A glutamate in a loop near the C-terminus of the target, a TadE-like protein, offered a negative charge beside a mixed polar and nonpolar surface. The starting antibody Fv met it with both a hydrogen bond and a salt bridge.

Target sequence: MVLFFLAALQLGFALHVRNMLIENAVEGARYGARADSTPQLGAARTRELITASLTESYARDVSASVVTEGDAQVVRITVRAPLPILGPFGPSQSLTVSGRAYEEAQ

Starting Fv: VH: QVQLVQSGAEVKKPGASVKVSCKAFGYTFTQHYMHWVRQAPGQGLEWVGWINAFNGKTNYAQKFQGRVTMTRDTSISTAYMELSRLRSDDTAVYYCARMGFDPNDDYIWGQGTMVTVSS VL: DIQMTQSPSSVSASVGDRVTIACRASESVGSFLNWYQQRPGKAPQLLIAAASYLQSGVPSRFSGSGSGTDFTLTINSLQPEDFATYYCQQTGHAQVTFGGGTKLEIK

Predicted complex (target, then binder):
């Protein structure tokens, strides 16, 4: 009973953190994809959003890249963050998530 | 091995145009921006502009707007910078550079191309 | 265009000295400030990215600090190989700007 409840809480918290990181990466990607912006500025936006909504420890590894998808170029913001845990058995693993946005025409 | 190899030195007369090439090796050319930076003899670094190697989108420093054109040929991983209506104060070494988007990215510079404008 | 003012324009120093170079932006660039070292006849080499990120292979005597509009590069115990010209560069805008440079000379 107690172990199942703790496992469910840990899963719920991890999924919540993962979803928050994805949302912030998408917003950063949208910002970086603007005609008056750069991918680097998109990554900075994601770090700000993560720090405001979670903690700075989740914002320490945010990177930007530009990738090709078909005929379009996409700004990708990638976040590597520690896996959130609720107990002494937490793994030393990390989450990796990304957000993407199509680059605006100039 | 990542490197940028530029075309050879050029001597031009005032009013002419020059086109400098920059060939990229060892990385996916279309996933990066290419920057152009110049340096007159004994002077500081001056940013000219960048080109998005995938779609050809450009951004030029105000000083060069209307005189510079940046292009690329993705089939040979080569970027070009053309500067028109040359004047003697355009005499400089012109560098291409791949500048990263993150603090951990490698910055790669070409060897430089000397462009001399004299009558 | 954002103006980058670098000071001093030159400095004379001896091996072992501590040297500080300043860079000021005309408007905030956040932490998007790079420091380059350039030796005569060579392309610039990146020392520090994002105000304080020391690049791989750069000696720990180099450090950077600042945010917003005011930035510094510090060399703690100058070595003979450090005599070069140093440039700041802002990347906090879609258009890039370099500082005017600081020439570090042997006294």
């Amino acid at each position: 009973m107690v172990l199942f409840f703790l496992a469910a809480l840990q899963l719920g918290f991890a999924l919540h953190v993962r979803n928050m990181l994805i949302e912030n990466a998408v917003e950063g990607a949208r910002y970086g994809a603007r005609a008056d912006s750069t991918p680097q500025l998109g990554a900075a936006r994601t770090r700000e959003l993560i720090t405001a909504s979670l903690t700075e420890s989740y914002a320490r590894d945010v990177s930007a890249s530009v990738v090709t998808e078909g005929d379009a170029q996409v700004v990708r913001i990638t976040v590597r963050a520690p896996l959130p845990i609720l107990g002494p058995f937490g793994p030393s693993q990390s989450l990796t998530v990304s957000g993407r946005a199509y680059e605006e025409a100039q | 091995q990542v490197q940028l190899v530029q075309s050879g030195a050029e001597v031009k007369k005032p009013g002419a145009s020059v086109k400098v090439s920059c060939k990229a090796f060892g990385y996916t050319f279309t996933q990066h921006y290419m920057h152009w930076v110049r340096q007159a003899p004994g002077q500081g670094l001056e940013w000219v502009g960048w080109i998005n190697a995938f779609n050809g989108k450009t951004n030029y420093a105000q000083k060069f707007q209307g005189r510079v054109t940046m292009t690329r040929d993705t089939s040979i991983s080569t970027a070009y910078m053309e500067l028109s209506r040359l004047r003697s104060d355009d005499t400089a070494v012109y560098y291409c550079a791949r500048m990263g988007f993150d603090p951990n990215d490698d910055y790669i510079w070409g060897q430089g191309t000397m462009v001399t404008v004299s009558s | 265009d954002i103006q980058m003012t670098q000071s001093p324009s030159s400095v004379s120093a001896s091996v072992g000295d501590r040297v500080t170079i300043a860079c000021r932006a005309s408007e905030s660039v956040g932490s998007f400030l790079n420091w380059y070292q350039q030796r005569p006849g060579k392309a610039p080499q990146l020392l520090i990215a994002a105000a304080s990120y020391l690049q791989s292979g750069v000696p720990s005597r180099f450090s950077g600090s600042g945010s917003g509009t005011d930035f510094t590069l510090t060399i703690n115990s100058l070595q003979p190989e450090d005599f070069a010209t140093y440039y700041c560069q802002q990347t906090g805008h879609a258009q890039v700007t370099f500082g005017g440079g600081t020439k570090l000379e042997i006294k």

All structures and binding changes here were computed, not measured. Numbering is sequential along each chain. Antibody residues are marked heavy-chain or light-chain, and the others belong to the target.

## Mutant 1

The first mutant combined heavy-chain N52D + light-chain Y53W. The asparagine had hydrogen-bonded to target Q73 and E103, while the tyrosine had no consistent contact. Predicted binding was greatly reduced, and no reliable complex emerged. Aspartate may have repelled E103, although the two replacements were not separated.

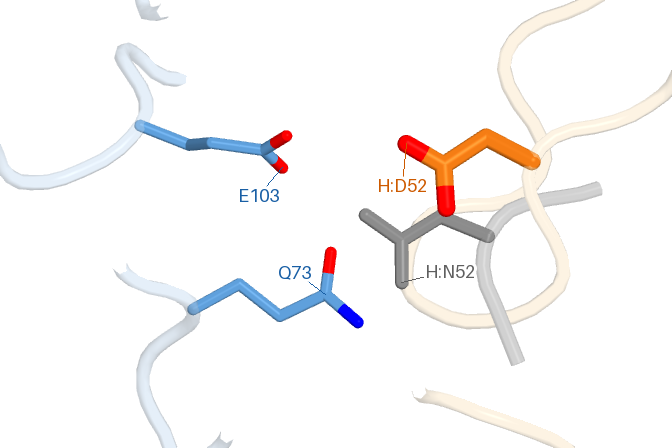
Heavy-chain N52D, with the old side chain gray, the new one orange, and target Q73 and E103 blue. Dashes in these pictures mark polar contacts in a single prediction; some don't hold up in repeat predictions, and the text doesn't count them.

## Mutant 2

Heavy-chain N52T put threonine in place of the same partner of Q73 and E103. Computed binding went down, and the antibody's placement was uncertain. Threonine is polar but probably too short to reproduce the amide's bonds.

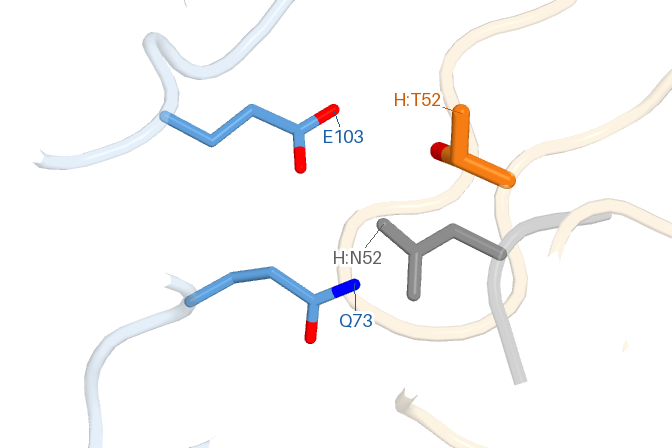
Heavy-chain N52T beside target Q73 and E103.

## Mutant 3

Heavy-chain K57I removed a lysine that formed a salt bridge with E103. Predicted binding was essentially unchanged, and the starting design stayed. Isoleucine lay against Q106, a contact that may have offset the lost charge pair.

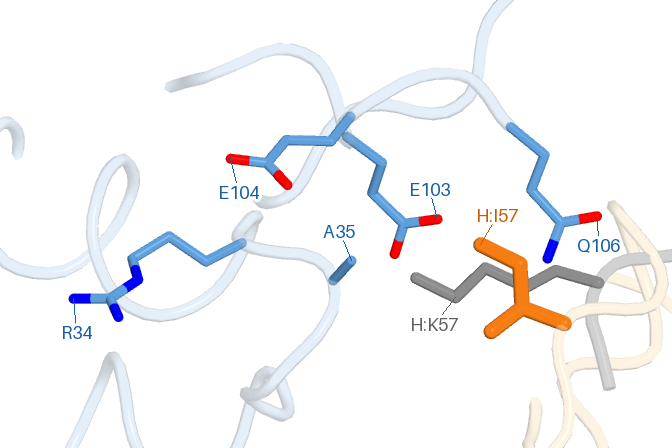
Heavy-chain K57I with target E103 and Q106.

## Mutant 4

Heavy-chain F101V shrank the CDR-H3 side chain resting on P39, A64 and V66. Computed binding dropped sharply, leaving no dependable binding geometry. Valine is hydrophobic too, but presumably could not span this patch as the ring had.

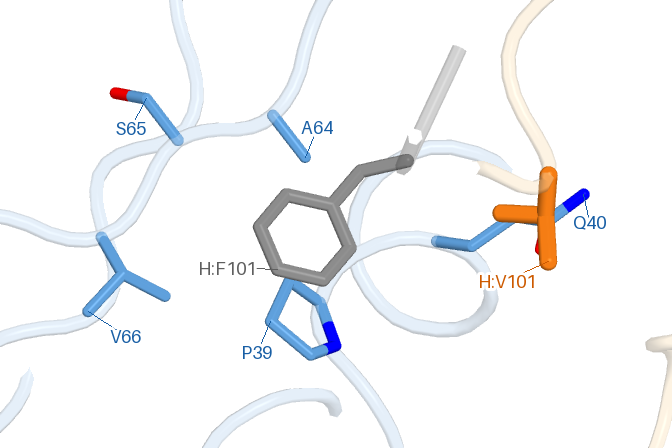
Heavy-chain F101V, overlaid on the earlier design's pose, with target P39, A64 and V66.

## Mutant 5

Heavy-chain N52I exchanged the amide bonded to Q73 and E103 for a branched hydrocarbon. The result was a large reduction in predicted binding. No clear pose formed, plausibly because isoleucine offered those polar groups no hydrogen bond.

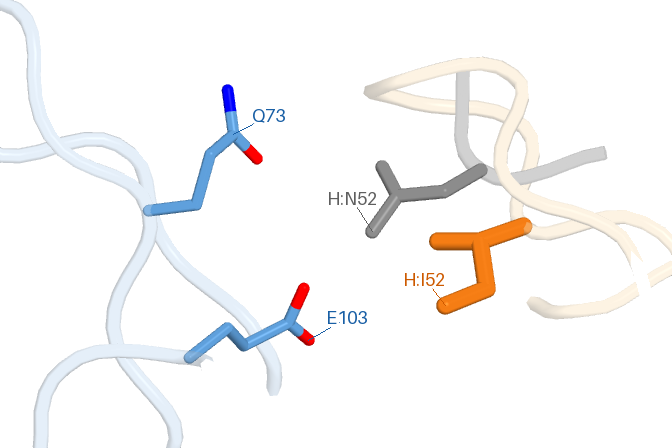
Heavy-chain N52I near target Q73 and E103.

## Mutant 6

Heavy-chain F54G removed a CDR-H2 ring that lay against T68, A72 and Q73. Predicted binding improved, making this the best design so far. Glycine only grazed Q73, but heavy-chain N55 now touched Q73 and hydrogen-bonded to E103, and heavy-chain F101 reached S65. Less bulk or greater backbone freedom probably let neighboring residues settle against the target.

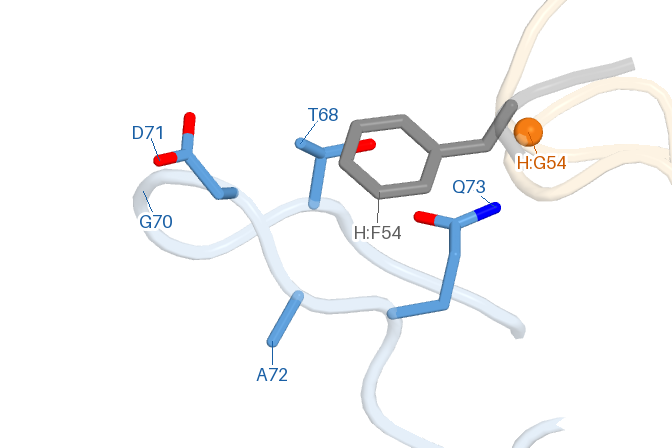
Heavy-chain F54G with target T68, A72 and Q73.

## Mutant 7

With that glycine carried forward, heavy-chain N52K put a long, positive side chain where asparagine bonded to Q73 and E103. Computed binding went down. Lysine formed a salt bridge with E103, but three hydrogen bonds disappeared: heavy-chain T30's backbone to Q73, heavy-chain Y33 to E103, and heavy-chain K57 to the R34 backbone. The two lysines may have competed for one region.

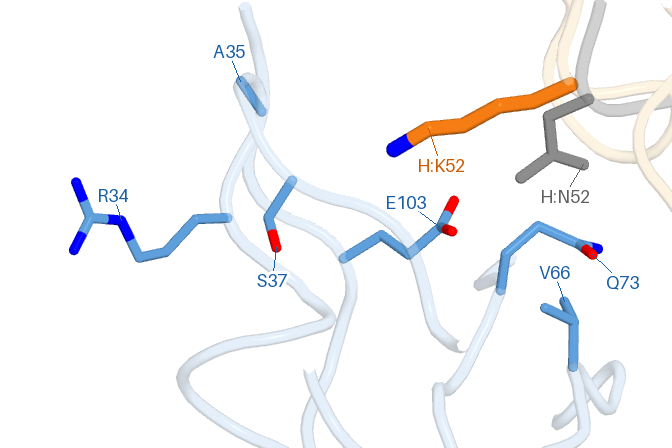
Heavy-chain N52K among target R34, Q73 and E103.

## Mutant 8

In heavy-chain Q31K + K57V, the outgoing glutamine had touched V66. The outgoing lysine had bonded to the R34 and S37 backbones, paired with E103 and contacted Q106. Predicted binding fell steeply, with no trustworthy pose. Since isoleucine had been tolerated at heavy-chain position 57, valine's shorter reach or the new charge near V66 could have been responsible.

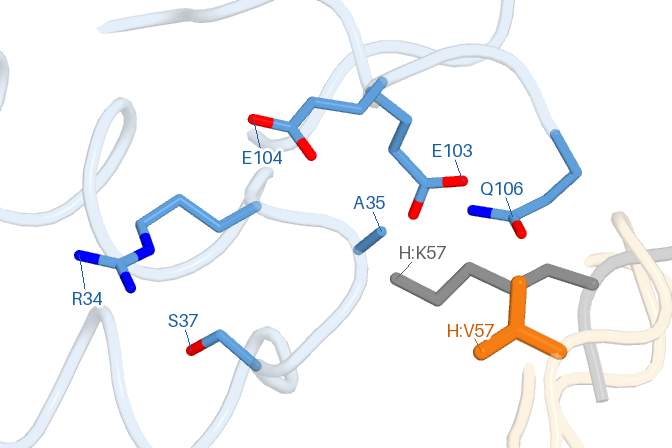
Heavy-chain K57V with target R34, S37, E103 and Q106.

## Mutant 9

Light-chain F32L trimmed a CDR-L1 residue in contact with Q40 and A44 on a target helix. Computed binding went up, and the replacement joined the best design so far. Leucine kept only the Q40 contact, so the contacts alone did not explain the gain.

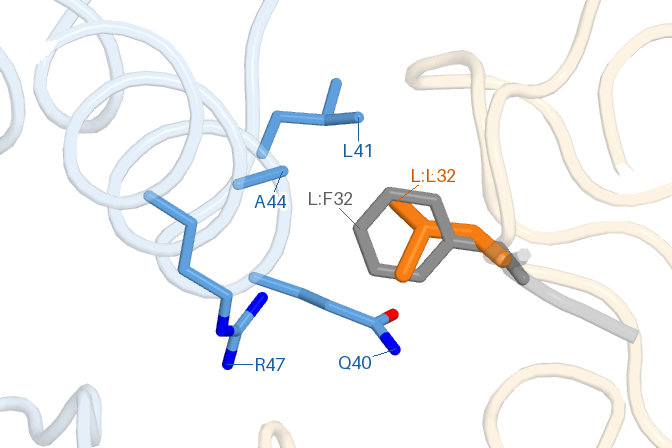
Light-chain F32L beside target Q40 and A44.

## Mutant 10

Heavy-chain Y33R replaced a tyrosine that leaned on T38 and P39 and hydrogen-bonded to E103. Predicted binding was much reduced, and the complex could not be placed reliably. Although opposite in charge to E103, arginine likely made a poor substitute for the ring's nonpolar packing.

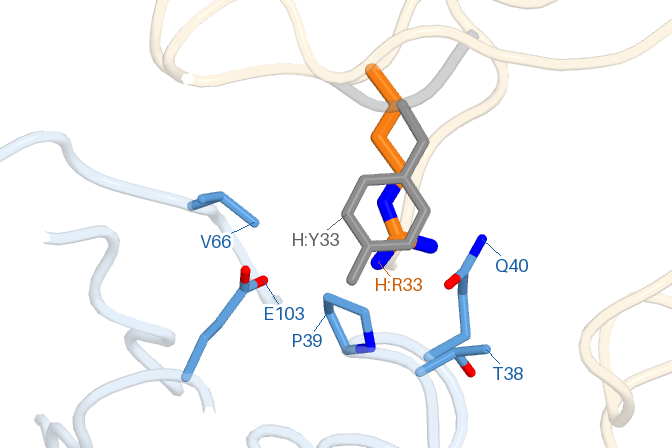
Heavy-chain Y33R with target T38, P39 and E103.

## Mutant 11

Heavy-chain G54L + light-chain A94H enlarged two small residues. The glycine had brushed Q73, and the alanine had skimmed D36, S37, T38 and L41. Computed binding went far down. Leucine met Q73, histidine met D36 and light-chain L32 reached A44, but heavy-chain K57 lost its bond to the R34 backbone. Bulk at either site may have disturbed the fit despite adding contacts.

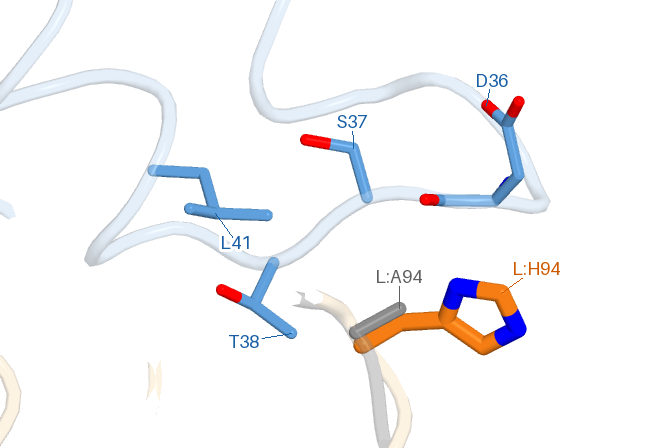
Light-chain A94H near target D36, S37, T38 and L41.

## Mutant 12

Heavy-chain K57M + F101W altered the lysine engaging the R34 backbone, A35 and E103, and the phenylalanine covering P39, Q40, A64 and V66. A large loss of predicted binding followed, and the pose shifted. Methionine touched A35 and Q106, tryptophan kept the ring's contacts except V66, and heavy-chain Y33 lost its bond to E103. The larger ring may have displaced the antibody, though neither replacement was tested alone.

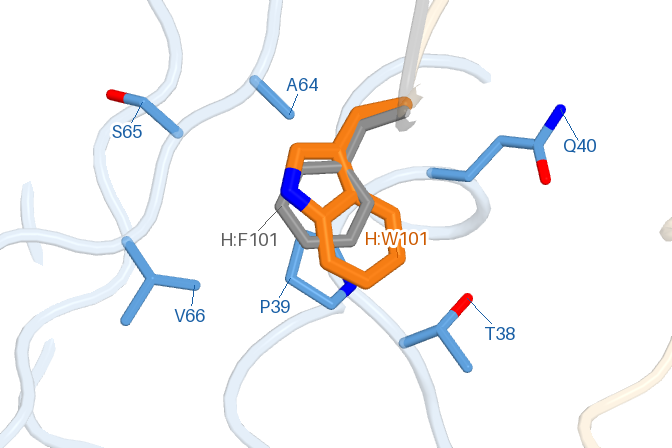
Heavy-chain F101W with target P39, Q40, A64 and V66.

## Mutant 13

Heavy-chain G54T + G100T added side chains to glycines in faint contact with Q73 and Q40, respectively. Computed binding declined steeply, and no pose was well defined. Either loop may have needed glycine's small size or flexibility.

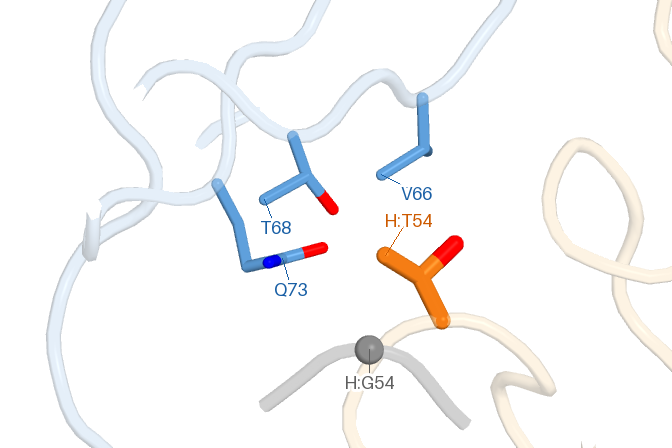
Heavy-chain G54T near target V66, T68 and Q73.

## Mutant 14

Light-chain T91E introduced an acid where threonine hydrogen-bonded to Q40. Predicted binding was strongly reduced. Glutamate merely brushed L41. Heavy-chain F101 left P39 and met R47, heavy-chain P103 and N104 reached D61, and bonds from heavy-chain T30 to Q73 and heavy-chain K57 to R34 vanished. This design apparently accommodated glutamate only by rearranging its interface.

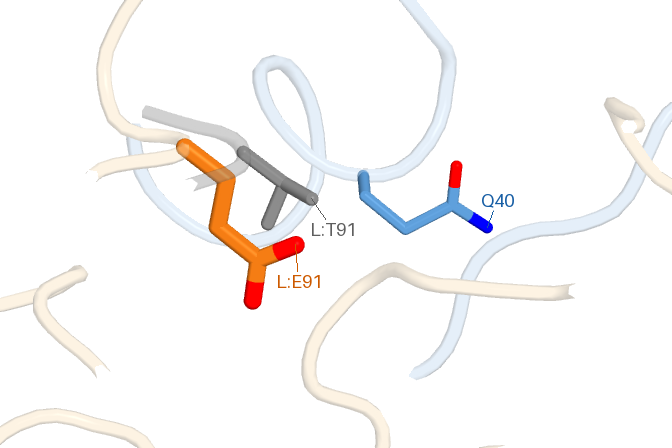
Light-chain T91E beside target Q40.

## Mutant 15

Heavy-chain N52K + K57I replaced the asparagine bonded to Q73 and E103 together with the lysine contacting R34, A35 and E103. Computed binding went up, and both replacements entered the best design so far.

The new lysine hydrogen-bonded to the backbones of R34, A35 and S37, while isoleucine settled against A35, A105 and Q106. Heavy-chain Q31 gained a bond to T68, and heavy-chain Y33 packed against E103. Heavy-chain N55 traded its Q73 and E103 contacts for a bond to the E104 backbone, and heavy-chain T30 lost its bond to Q73.

Singly, in earlier designs, the lysine had reduced predicted binding and the isoleucine had left it level. Removing the old lysine probably freed the loop's backbone carbonyls, good acceptors for an ammonium group, for the new one.

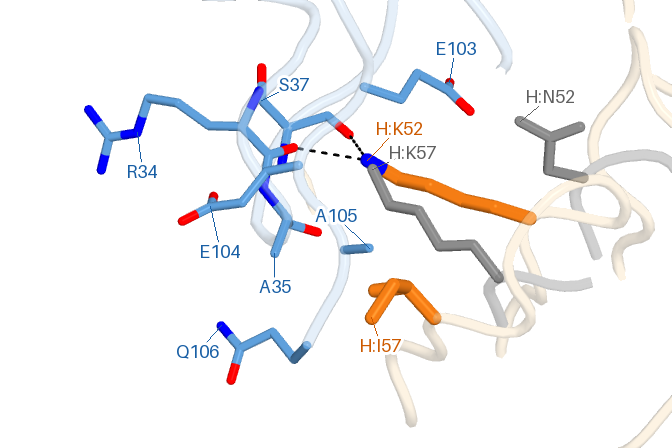
Heavy-chain N52K + K57I with target R34, A35, S37, A105 and Q106.

## Mutant 16

Heavy-chain Y33L removed the ring touching T38, P39 and E103, along with its hydrogen bond to E103. Predicted binding stayed about the same, and tyrosine was retained. Leucine contacted only T38. Heavy-chain F101 gained Q40, while heavy-chain Q31 lost V67 and heavy-chain K52 lost its A35 bond. Nonpolar packing here seemed to matter more than the hydroxyl.

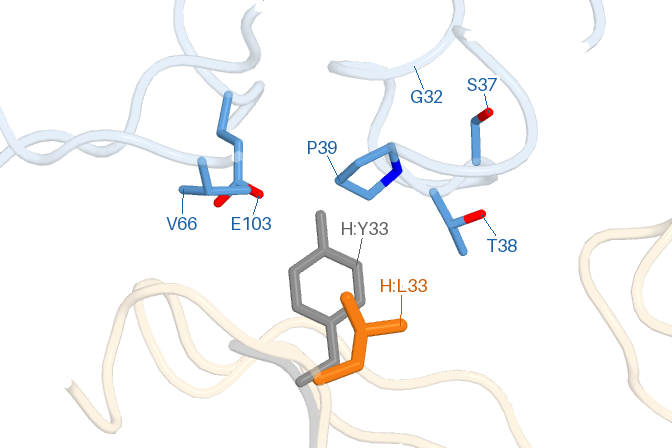
Heavy-chain Y33L with target T38, P39 and E103.

## Mutant 17

Heavy-chain T30S took a methyl group from a residue lightly touching V66, T68 and Q73. Computed binding hardly moved, and the replacement was not kept. Serine made the same glancing contacts, suggesting that the methyl contributed little.

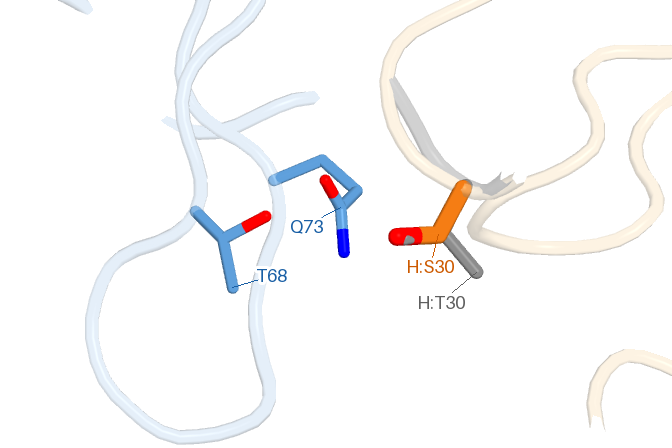
Heavy-chain T30S near target T68 and Q73.

## Mutant 18

Light-chain T91E again replaced the threonine bonded to Q40, now alongside heavy-chain N52K + K57I. Predicted binding was practically unchanged, so threonine stayed. Unlike in mutant 14, glutamate preserved the Q40 hydrogen bond. The revised heavy-chain contacts may have held the antibody in place well enough to tolerate it.

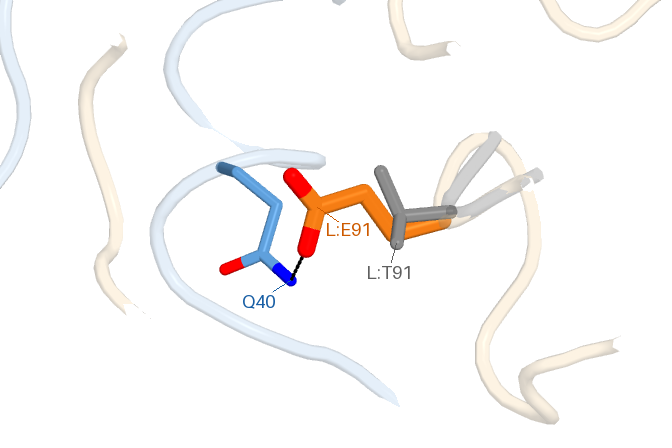
Light-chain T91E with target Q40.

## The best design and what the target favored

Mutant 15 ranked best overall, carrying heavy-chain N52K + F54G + K57I and light-chain F32L. Its predicted binding was greatly improved over the start, and its interface was modelled with confidence.

Its sequence: VH: QVQLVQSGAEVKKPGASVKVSCKAFGYTFTQHYMHWVRQAPGQGLEWVGWIKAGNGITNYAQKFQGRVTMTRDTSISTAYMELSRLRSDDTAVYYCARMGFDPNDDYIWGQGTMVTVSS VL: DIQMTQSPSSVSASVGDRVTIACRASESVGSLLNWYQQRPGKAPQLLIAAASYLQSGVPSRFSGSGSGTDFTLTINSLQPEDFATYYCQQTGHAQVTFGGGTKLEIK

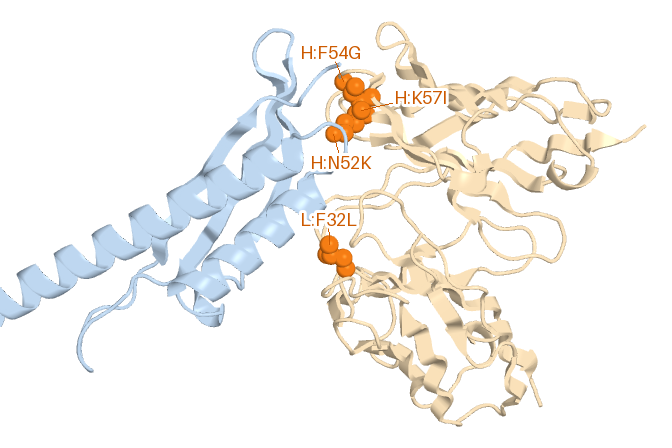
The whole final complex, with the target pale blue, the antibody pale orange, and side chains differing from the start as orange spheres.

The predictions favored phenylalanine at heavy-chain 101 over target P39, A64 and V66, next to heavy-chain D102 bonded to the A64 backbone. In CDR-H2, they favored lysine at heavy-chain 52 for the R34, A35 and S37 backbones, paired with isoleucine at heavy-chain 57 against the target's C-terminus, and glycine at heavy-chain 54. Heavy-chain 33 accepted tyrosine or leucine against T38, and heavy-chain Q31 supplied a hydrogen bond to T68. Target Q40 was best served by leucine at light-chain 32 and a hydrogen-bonding residue at light-chain 91, where threonine was more dependable than glutamate.

The predictions argued against aspartate, threonine or isoleucine at heavy-chain 52, lysines at both heavy-chain 52 and 57, arginine at heavy-chain 33, and valine at heavy-chain 101. Enlarging heavy-chain 100, heavy-chain 101 or light-chain 94 also looked unfavorable, though only double mutants tested this. Because a replacement's computed effect could depend on the rest of the interface, heavy-chain 52 and 57 in particular were best judged as a pair.